Minibinder design against an ArsR family transcriptional regulator

The starting design was an 88-residue helical minibinder that sat with its second helix against the target, an ArsR family transcriptional regulator. All structures and binding effects described here were predicted by computation, and none was measured.

Target sequence: MVFRKLKSEAEIAIRHLKVLKAVMEKQPIGIFKLSDLLDMPKHRVRYSLRVLEQSGIIVPTQYGAMIRDEGYDKIEEMKKDVNELKDMIQNIEEILNEL

Starting design: SHHLSPEEEKKARKRIKKALKEFRKVFKEELKKAGGGLTREEVKRIYELSLEDFRWELGNVPNEEAVRKTTKRIFKSVLEEAKKERAQ

Computed backbone of the complex, before any changes:
């Protein structure tokens, strides 16, 4: 119960990253092909595309979704953010082990 | 505002046609969930989500008004189908 919200947000992040990976590998690619490729409901793909666009990582084009020129810098920033999150998770585990 | 080549035009028409088929499916599903009737707000929401899907398929569609008119026609067709099914 204490970590329910944190786990839920991590699951959502994983879904966004699965969509981002598919765009990076198959771009340009539209929402219908993404939904089919990932076996993911279209409304979930749509939400991830919205978040990735708002984060400045992808852009819609006449041929489908593509990574922005600036998107690489945003992806590297996320890798740094993950390292910080790993440190935080490690601290949580250390405190629990002292109980 | 630029003329598309015949090949580009054909691809755009094919992608629009596919997107409109998916739009029709969404209306059918939402109408079924609502027990045969949709409010004006629900119809507007479905239309807006479908335009968002068009955007992710086609970017900015050059003739958005024609797409809007076709989408409206599809919605009316789905409603008429549902009315006929309930009447039998």

On binder helix 2, W56 lay in a largely hydrophobic patch of the target, while E52 and D53 faced a basic patch formed by target K42, R46 and R50. Binder E57 met the backbone at the start of a target helix. Binder helix 1 added contacts with target F32 and Y63, and binder G59 made a backbone hydrogen bond with target T61. A script chose the substitutions, each time modifying the incumbent, the best design up to that point.

Trial 1. E57Y replaced a helix 2 glutamate that lay against target G30 and F32 and hydrogen-bonded to the backbone of I31 and F32. For binding to the target, it was predicted to be harmful, and it was dropped. The tyrosine bonded to the backbone of target F32 and K33 instead, and the binder shifted. Binder R73 and I74 reached target F32, and binder G59 switched from target T61 to Q62, but binder W56 lost target I31. A carboxylate probably suited the exposed backbone amides at this helix start better.

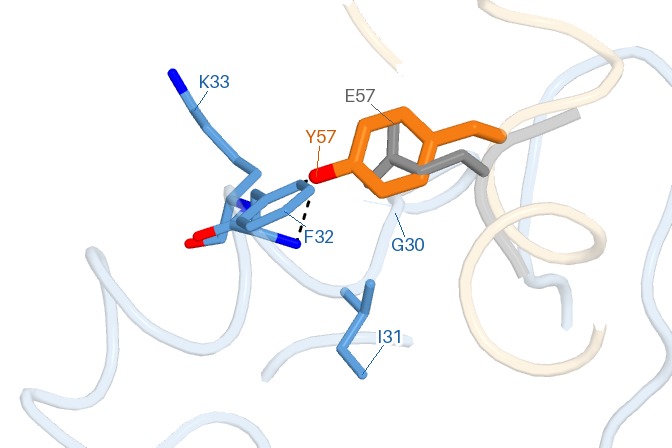
E57Y beside target G30, I31, F32 and K33, with the old side chain gray, the new one orange and target residues blue. Each close-up shows one of several predicted models, with close polar atoms joined by dashes; the text counts only contacts that most of the models share.

Trial 2. A19L/L49I/E52D changed a helix 1 alanine that grazed target F32, a helix 2 leucine resting on target R46, and a glutamate that touched target R46 and formed a salt bridge with R50. By the predictions, the combination probably impaired binding severely, and it was discarded. No reliable pose emerged. The shorter aspartate may have fallen short of target R50, though no substitution was isolated.

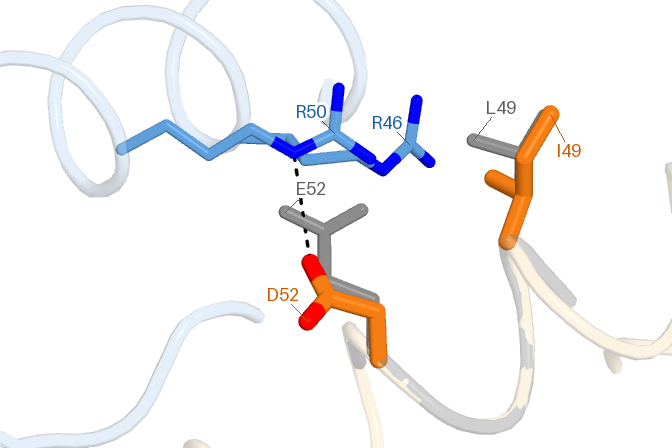
L49I/E52D with target R46 and R50.

Trial 3. D53S removed the helix 2 aspartate that touched target I31 and formed salt bridges with K42 and R46. It greatly weakened predicted binding and was not kept. The binder could not be placed with confidence, plausibly because a neutral serine could not balance those positive charges.

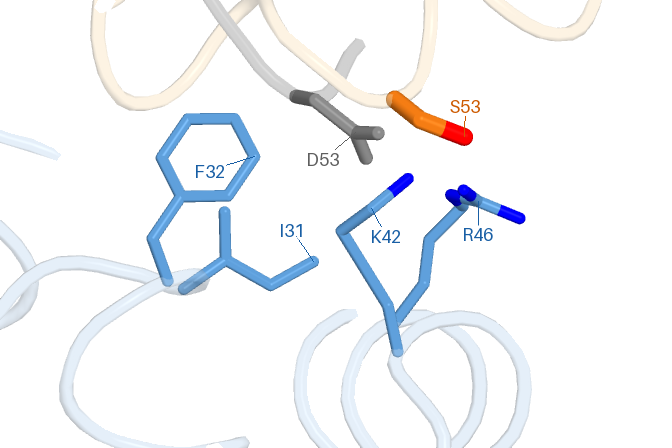
D53S laid onto the earlier pose, with target I31, F32, K42 and R46.

Trial 4. D53Q put a longer, neutral amide in place of the same partner of target K42 and R46. The modeling suggested that it loosened binding sharply versus the incumbent, which stayed. The pose was uncertain. Together with the serine result, this implied that polarity alone could not replace the aspartate's charge and fit.

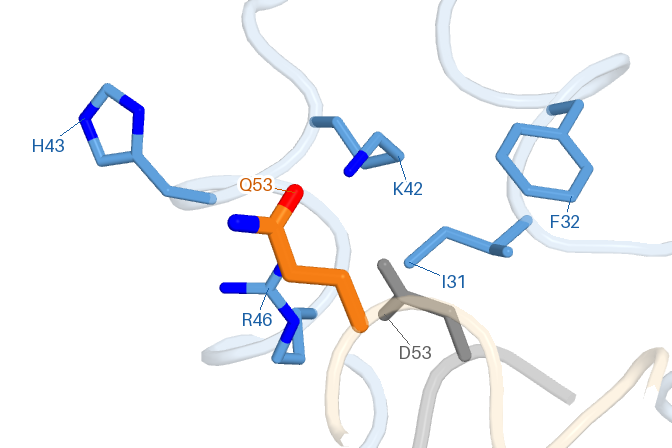
D53Q laid onto the earlier pose, near target I31, K42, H43 and R46.

Trial 5. L49F enlarged the binder leucine that rested on target R46. The mutant was expected to bind far less avidly than the incumbent and was set aside. There was no dependable pose to inspect, but the rigid ring may have crowded an arginine that also paired with binder D53.

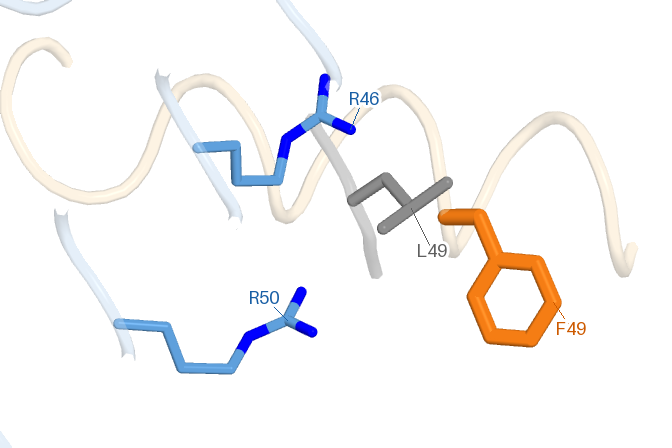
L49F laid onto the earlier pose, with target R46 and R50.

Trial 6. E22L/E52I/R55Q neutralized binder E22, which touched target F32, binder E52, which paired with target R50, and binder R55, which paired with target E53 and leaned on P60. For binding, the set was computed to be very harmful, and it was dropped. Its contacts could not be assigned. Lost salt bridges were a likely cause, though the individual effects were inseparable.

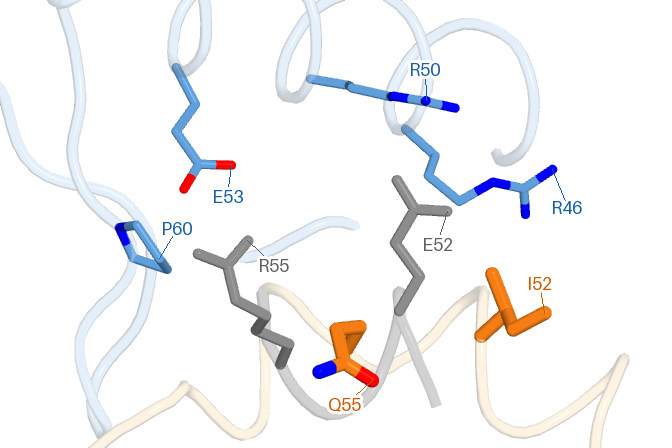
E52I/R55Q with target R46, R50, E53 and P60.

Trial 7. W56S replaced the helix 2 tryptophan nestled among target I31, L49, E53, I58, V59, P60 and A65. On the computed evidence, it probably impaired binding greatly, and the incumbent stood. No clear binding mode remained. Serine presumably left most of this hydrophobic patch uncovered.

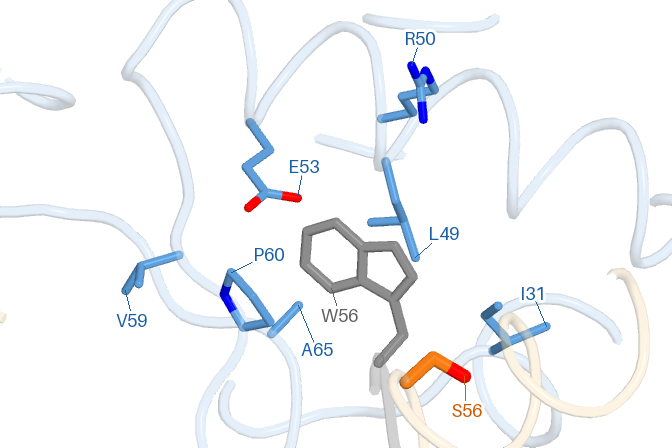
W56S among target I31, L49, E53, V59, P60 and A65.

Trial 8. E22A/L49E/E52L altered the binder side chains that met target F32, R46 and R50, in effect exchanging a leucine and a glutamate on helix 2. It weakened predicted binding by a wide margin and was rejected. The models gave no trustworthy placement. An acid at binder position 49 apparently could not make up for the side chains removed.

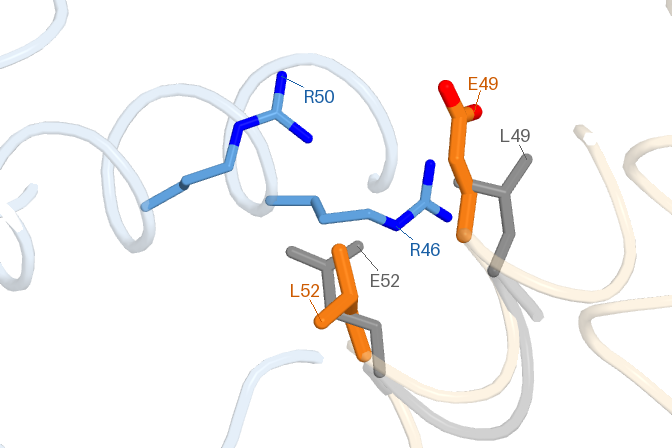
L49E/E52L with target R46 and R50.

Trial 9. E57T put a short, branched residue in place of the glutamate bonded to the backbone of target I31 and F32. The modeling suggested much looser binding than the incumbent's, so the glutamate stayed. The pose was unresolved. Threonine lacked the reach and, like tyrosine, the charge that seemed to suit this site.

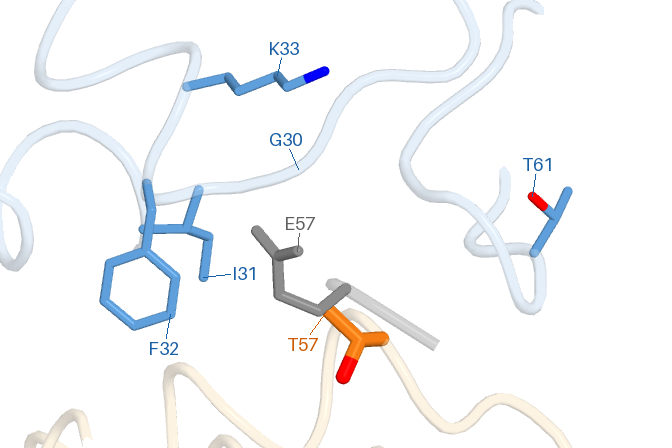
E57T near target G30, I31, F32, K33 and T61.

Trial 10. R15F/E52P/D53I changed the helix 1 arginine that lay on target Y63 and bonded to its backbone, along with the acids facing target K42, R46 and R50. The mutant was predicted to bind much less avidly than the incumbent and was discarded. No credible complex was obtained. Removing the acids could have been enough, and proline may also have distorted helix 2.

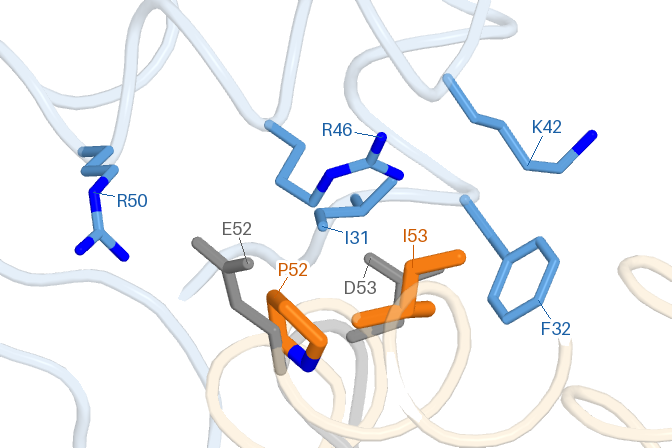
E52P/D53I with target I31, F32, K42, R46 and R50.

Trial 11. W56E put an acid where the tryptophan had covered target I31, L49, V59 and their neighbors. For predicted binding it was highly detrimental, and it was not kept. The binder had no well-defined position. As with serine, losing the broad nonpolar ring was the likely cause, perhaps compounded by repulsion from target E53.

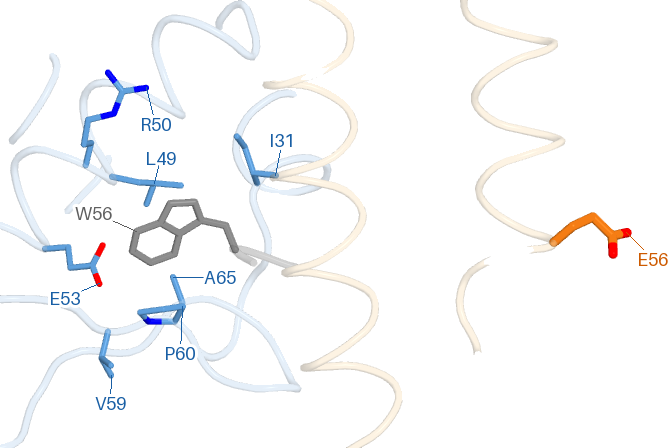
W56E laid onto the earlier pose, among target I31, L49, E53, V59, P60 and A65.

Trial 12. E52R reversed the charge of the glutamate beside target R46 and R50. According to the calculations, it probably impaired binding, and the starting design remained the incumbent. The new contacts were uncertain, but an arginine would have forfeited the salt bridge and likely repelled the basic patch.

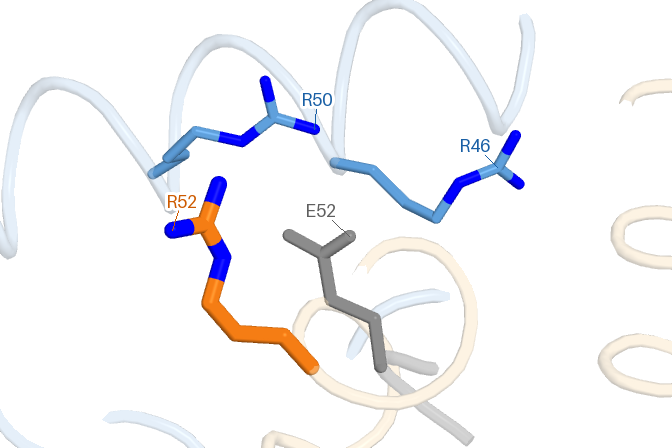
E52R with target R46 and R50.

Trial 13. A19G removed the helix 1 methyl group that had only brushed target F32. It greatly improved predicted binding, and this variant became the incumbent. The glycine made no lasting target contact, but the binder shifted. R73 and I74 on its third helix settled against target F32, and binder G59 gained a backbone hydrogen bond with target Q62. Losing the methyl may have allowed closer seating. The same contacts had appeared with E57Y, but here they came with binder E57 intact and binder W56 still touching target I31.

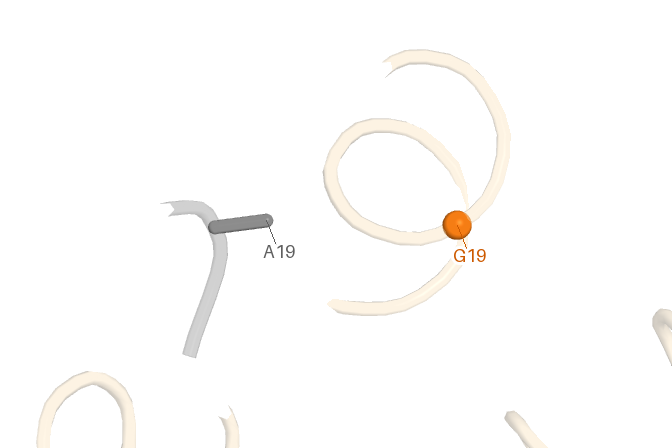
A19G, with the old binder laid onto the new pose and no target residue close enough to be drawn.

Trial 14. R45K, made on the A19G design, exchanged a helix 2 arginine that had no consistent target contact. The modeled complex suggested essentially unchanged binding, and the incumbent was retained. The lysine did not engage the target either, so keeping the charge at a position outside the interface probably altered little.

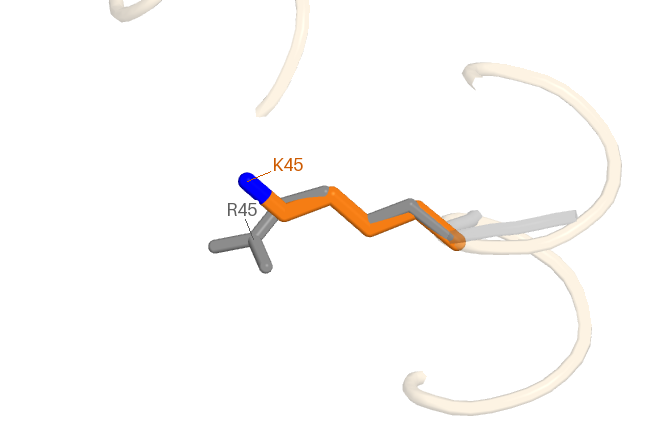
R45K, with no target residue near enough to be shown.

Trial 15. I16L/E57D/R73D changed a helix 1 isoleucine that skimmed target Q62, the glutamate bonded to the backbone of target I31 and F32, and the arginine now lying on target F32. The mutant was expected to bind far less avidly than the incumbent and was dropped. It could not be positioned reliably. Aspartate may have been too short at binder position 57, or a poor partner for the aromatic ring at binder position 73.

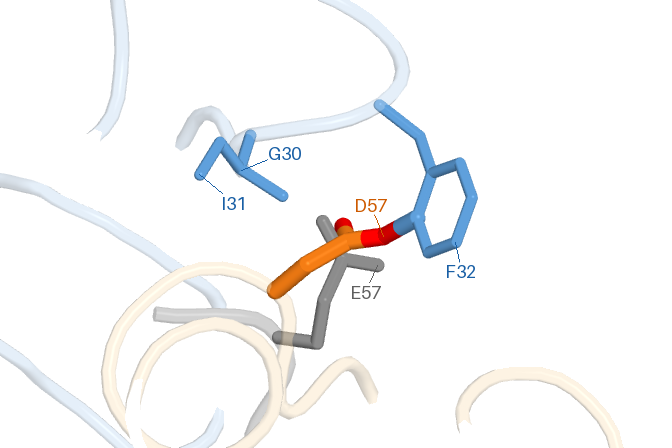
E57D with target G30, I31 and F32.

Trial 16. L4F/E52D/R73Q changed a loop leucine in marginal contact with target Q62 and Y63, the glutamate paired with target R50, and the arginine on target F32. For binding, the combination was predicted to be very harmful, and it was rejected. No convincing pose was found. E52D had also been part of trial 2, which hinted that the acid's length mattered, but it was never tested alone.

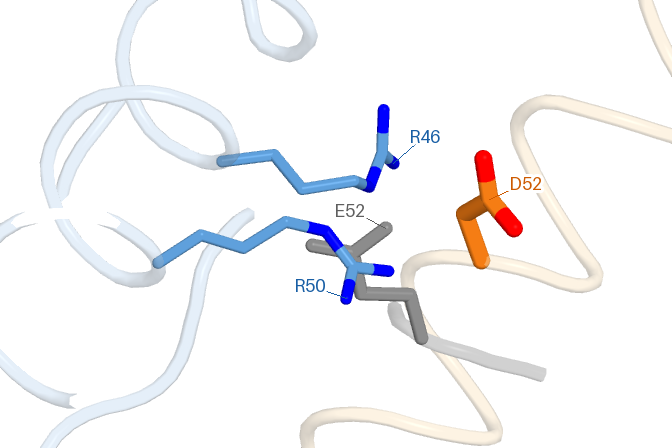
E52D with target R46 and R50.

Trial 17. R45K/V67A/R73K changed binder R45 on helix 2 and V67 on helix 3, neither in regular contact with the target, and the arginine on target F32. By the predictions, it probably improved binding, and all three substitutions were carried forward. Binder K73 still lay against target F32, and binder R15 gained a hydrogen bond to target Q62. R45K alone had been neutral, which pointed toward V67A, R73K or a joint effect, but the contacts did not settle the cause.

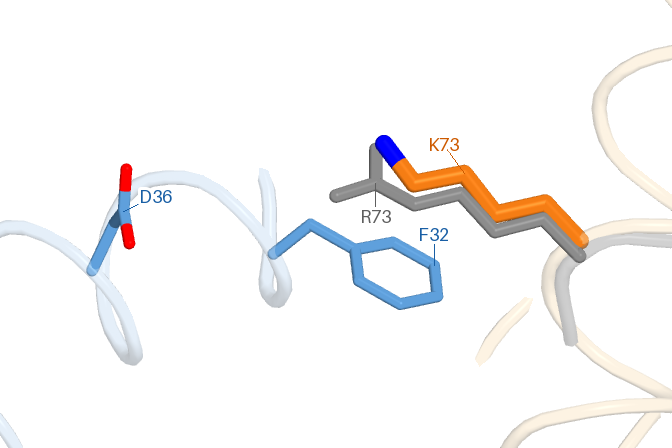
R73K with target F32 and D36.

The best design overall was A19G/R45K/V67A/R73K, which had a confidently modeled interface and was predicted to bind far better than the start.

Final design: SHHLSPEEEKKARKRIKKGLKEFRKVFKEELKKAGGGLTREEVKKIYELSLEDFRWELGNVPNEEAARKTTKKIFKSVLEEAKKERAQ

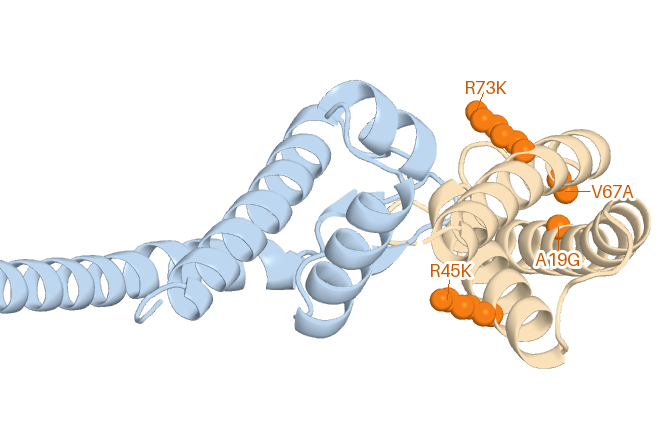
The final complex, with the target pale blue, the binder pale orange and the side chains that differ from the start as orange spheres.

The predictions favored a binder anchored through helix 2. They preferred the large aromatic W56 on the target's hydrophobic patch, the acidic D53 against target K42 and R46, and the long carboxylate of E57 at the backbone of target I31 and F32. They also preferred glutamate at binder position 52, opposite target R50, and leucine over phenylalanine at binder position 49. Binder R55 paired with target E53, though its contribution was never isolated.

Around that core, the models favored glycine at binder position 19, which appeared to let helix 3 join the interface. In the final complex, binder K73, I74 and S77 lay against target F32, binder E81 paired with target K42 and R46, and binder R15, I16, L58 and G59 engaged target Q62. The predictions argued against neutralizing or reversing the helix 2 acids at the interface, possibly against shortening its glutamates there, and against a small or charged replacement for the tryptophan. The predicted gains came from modest substitutions that left this core intact.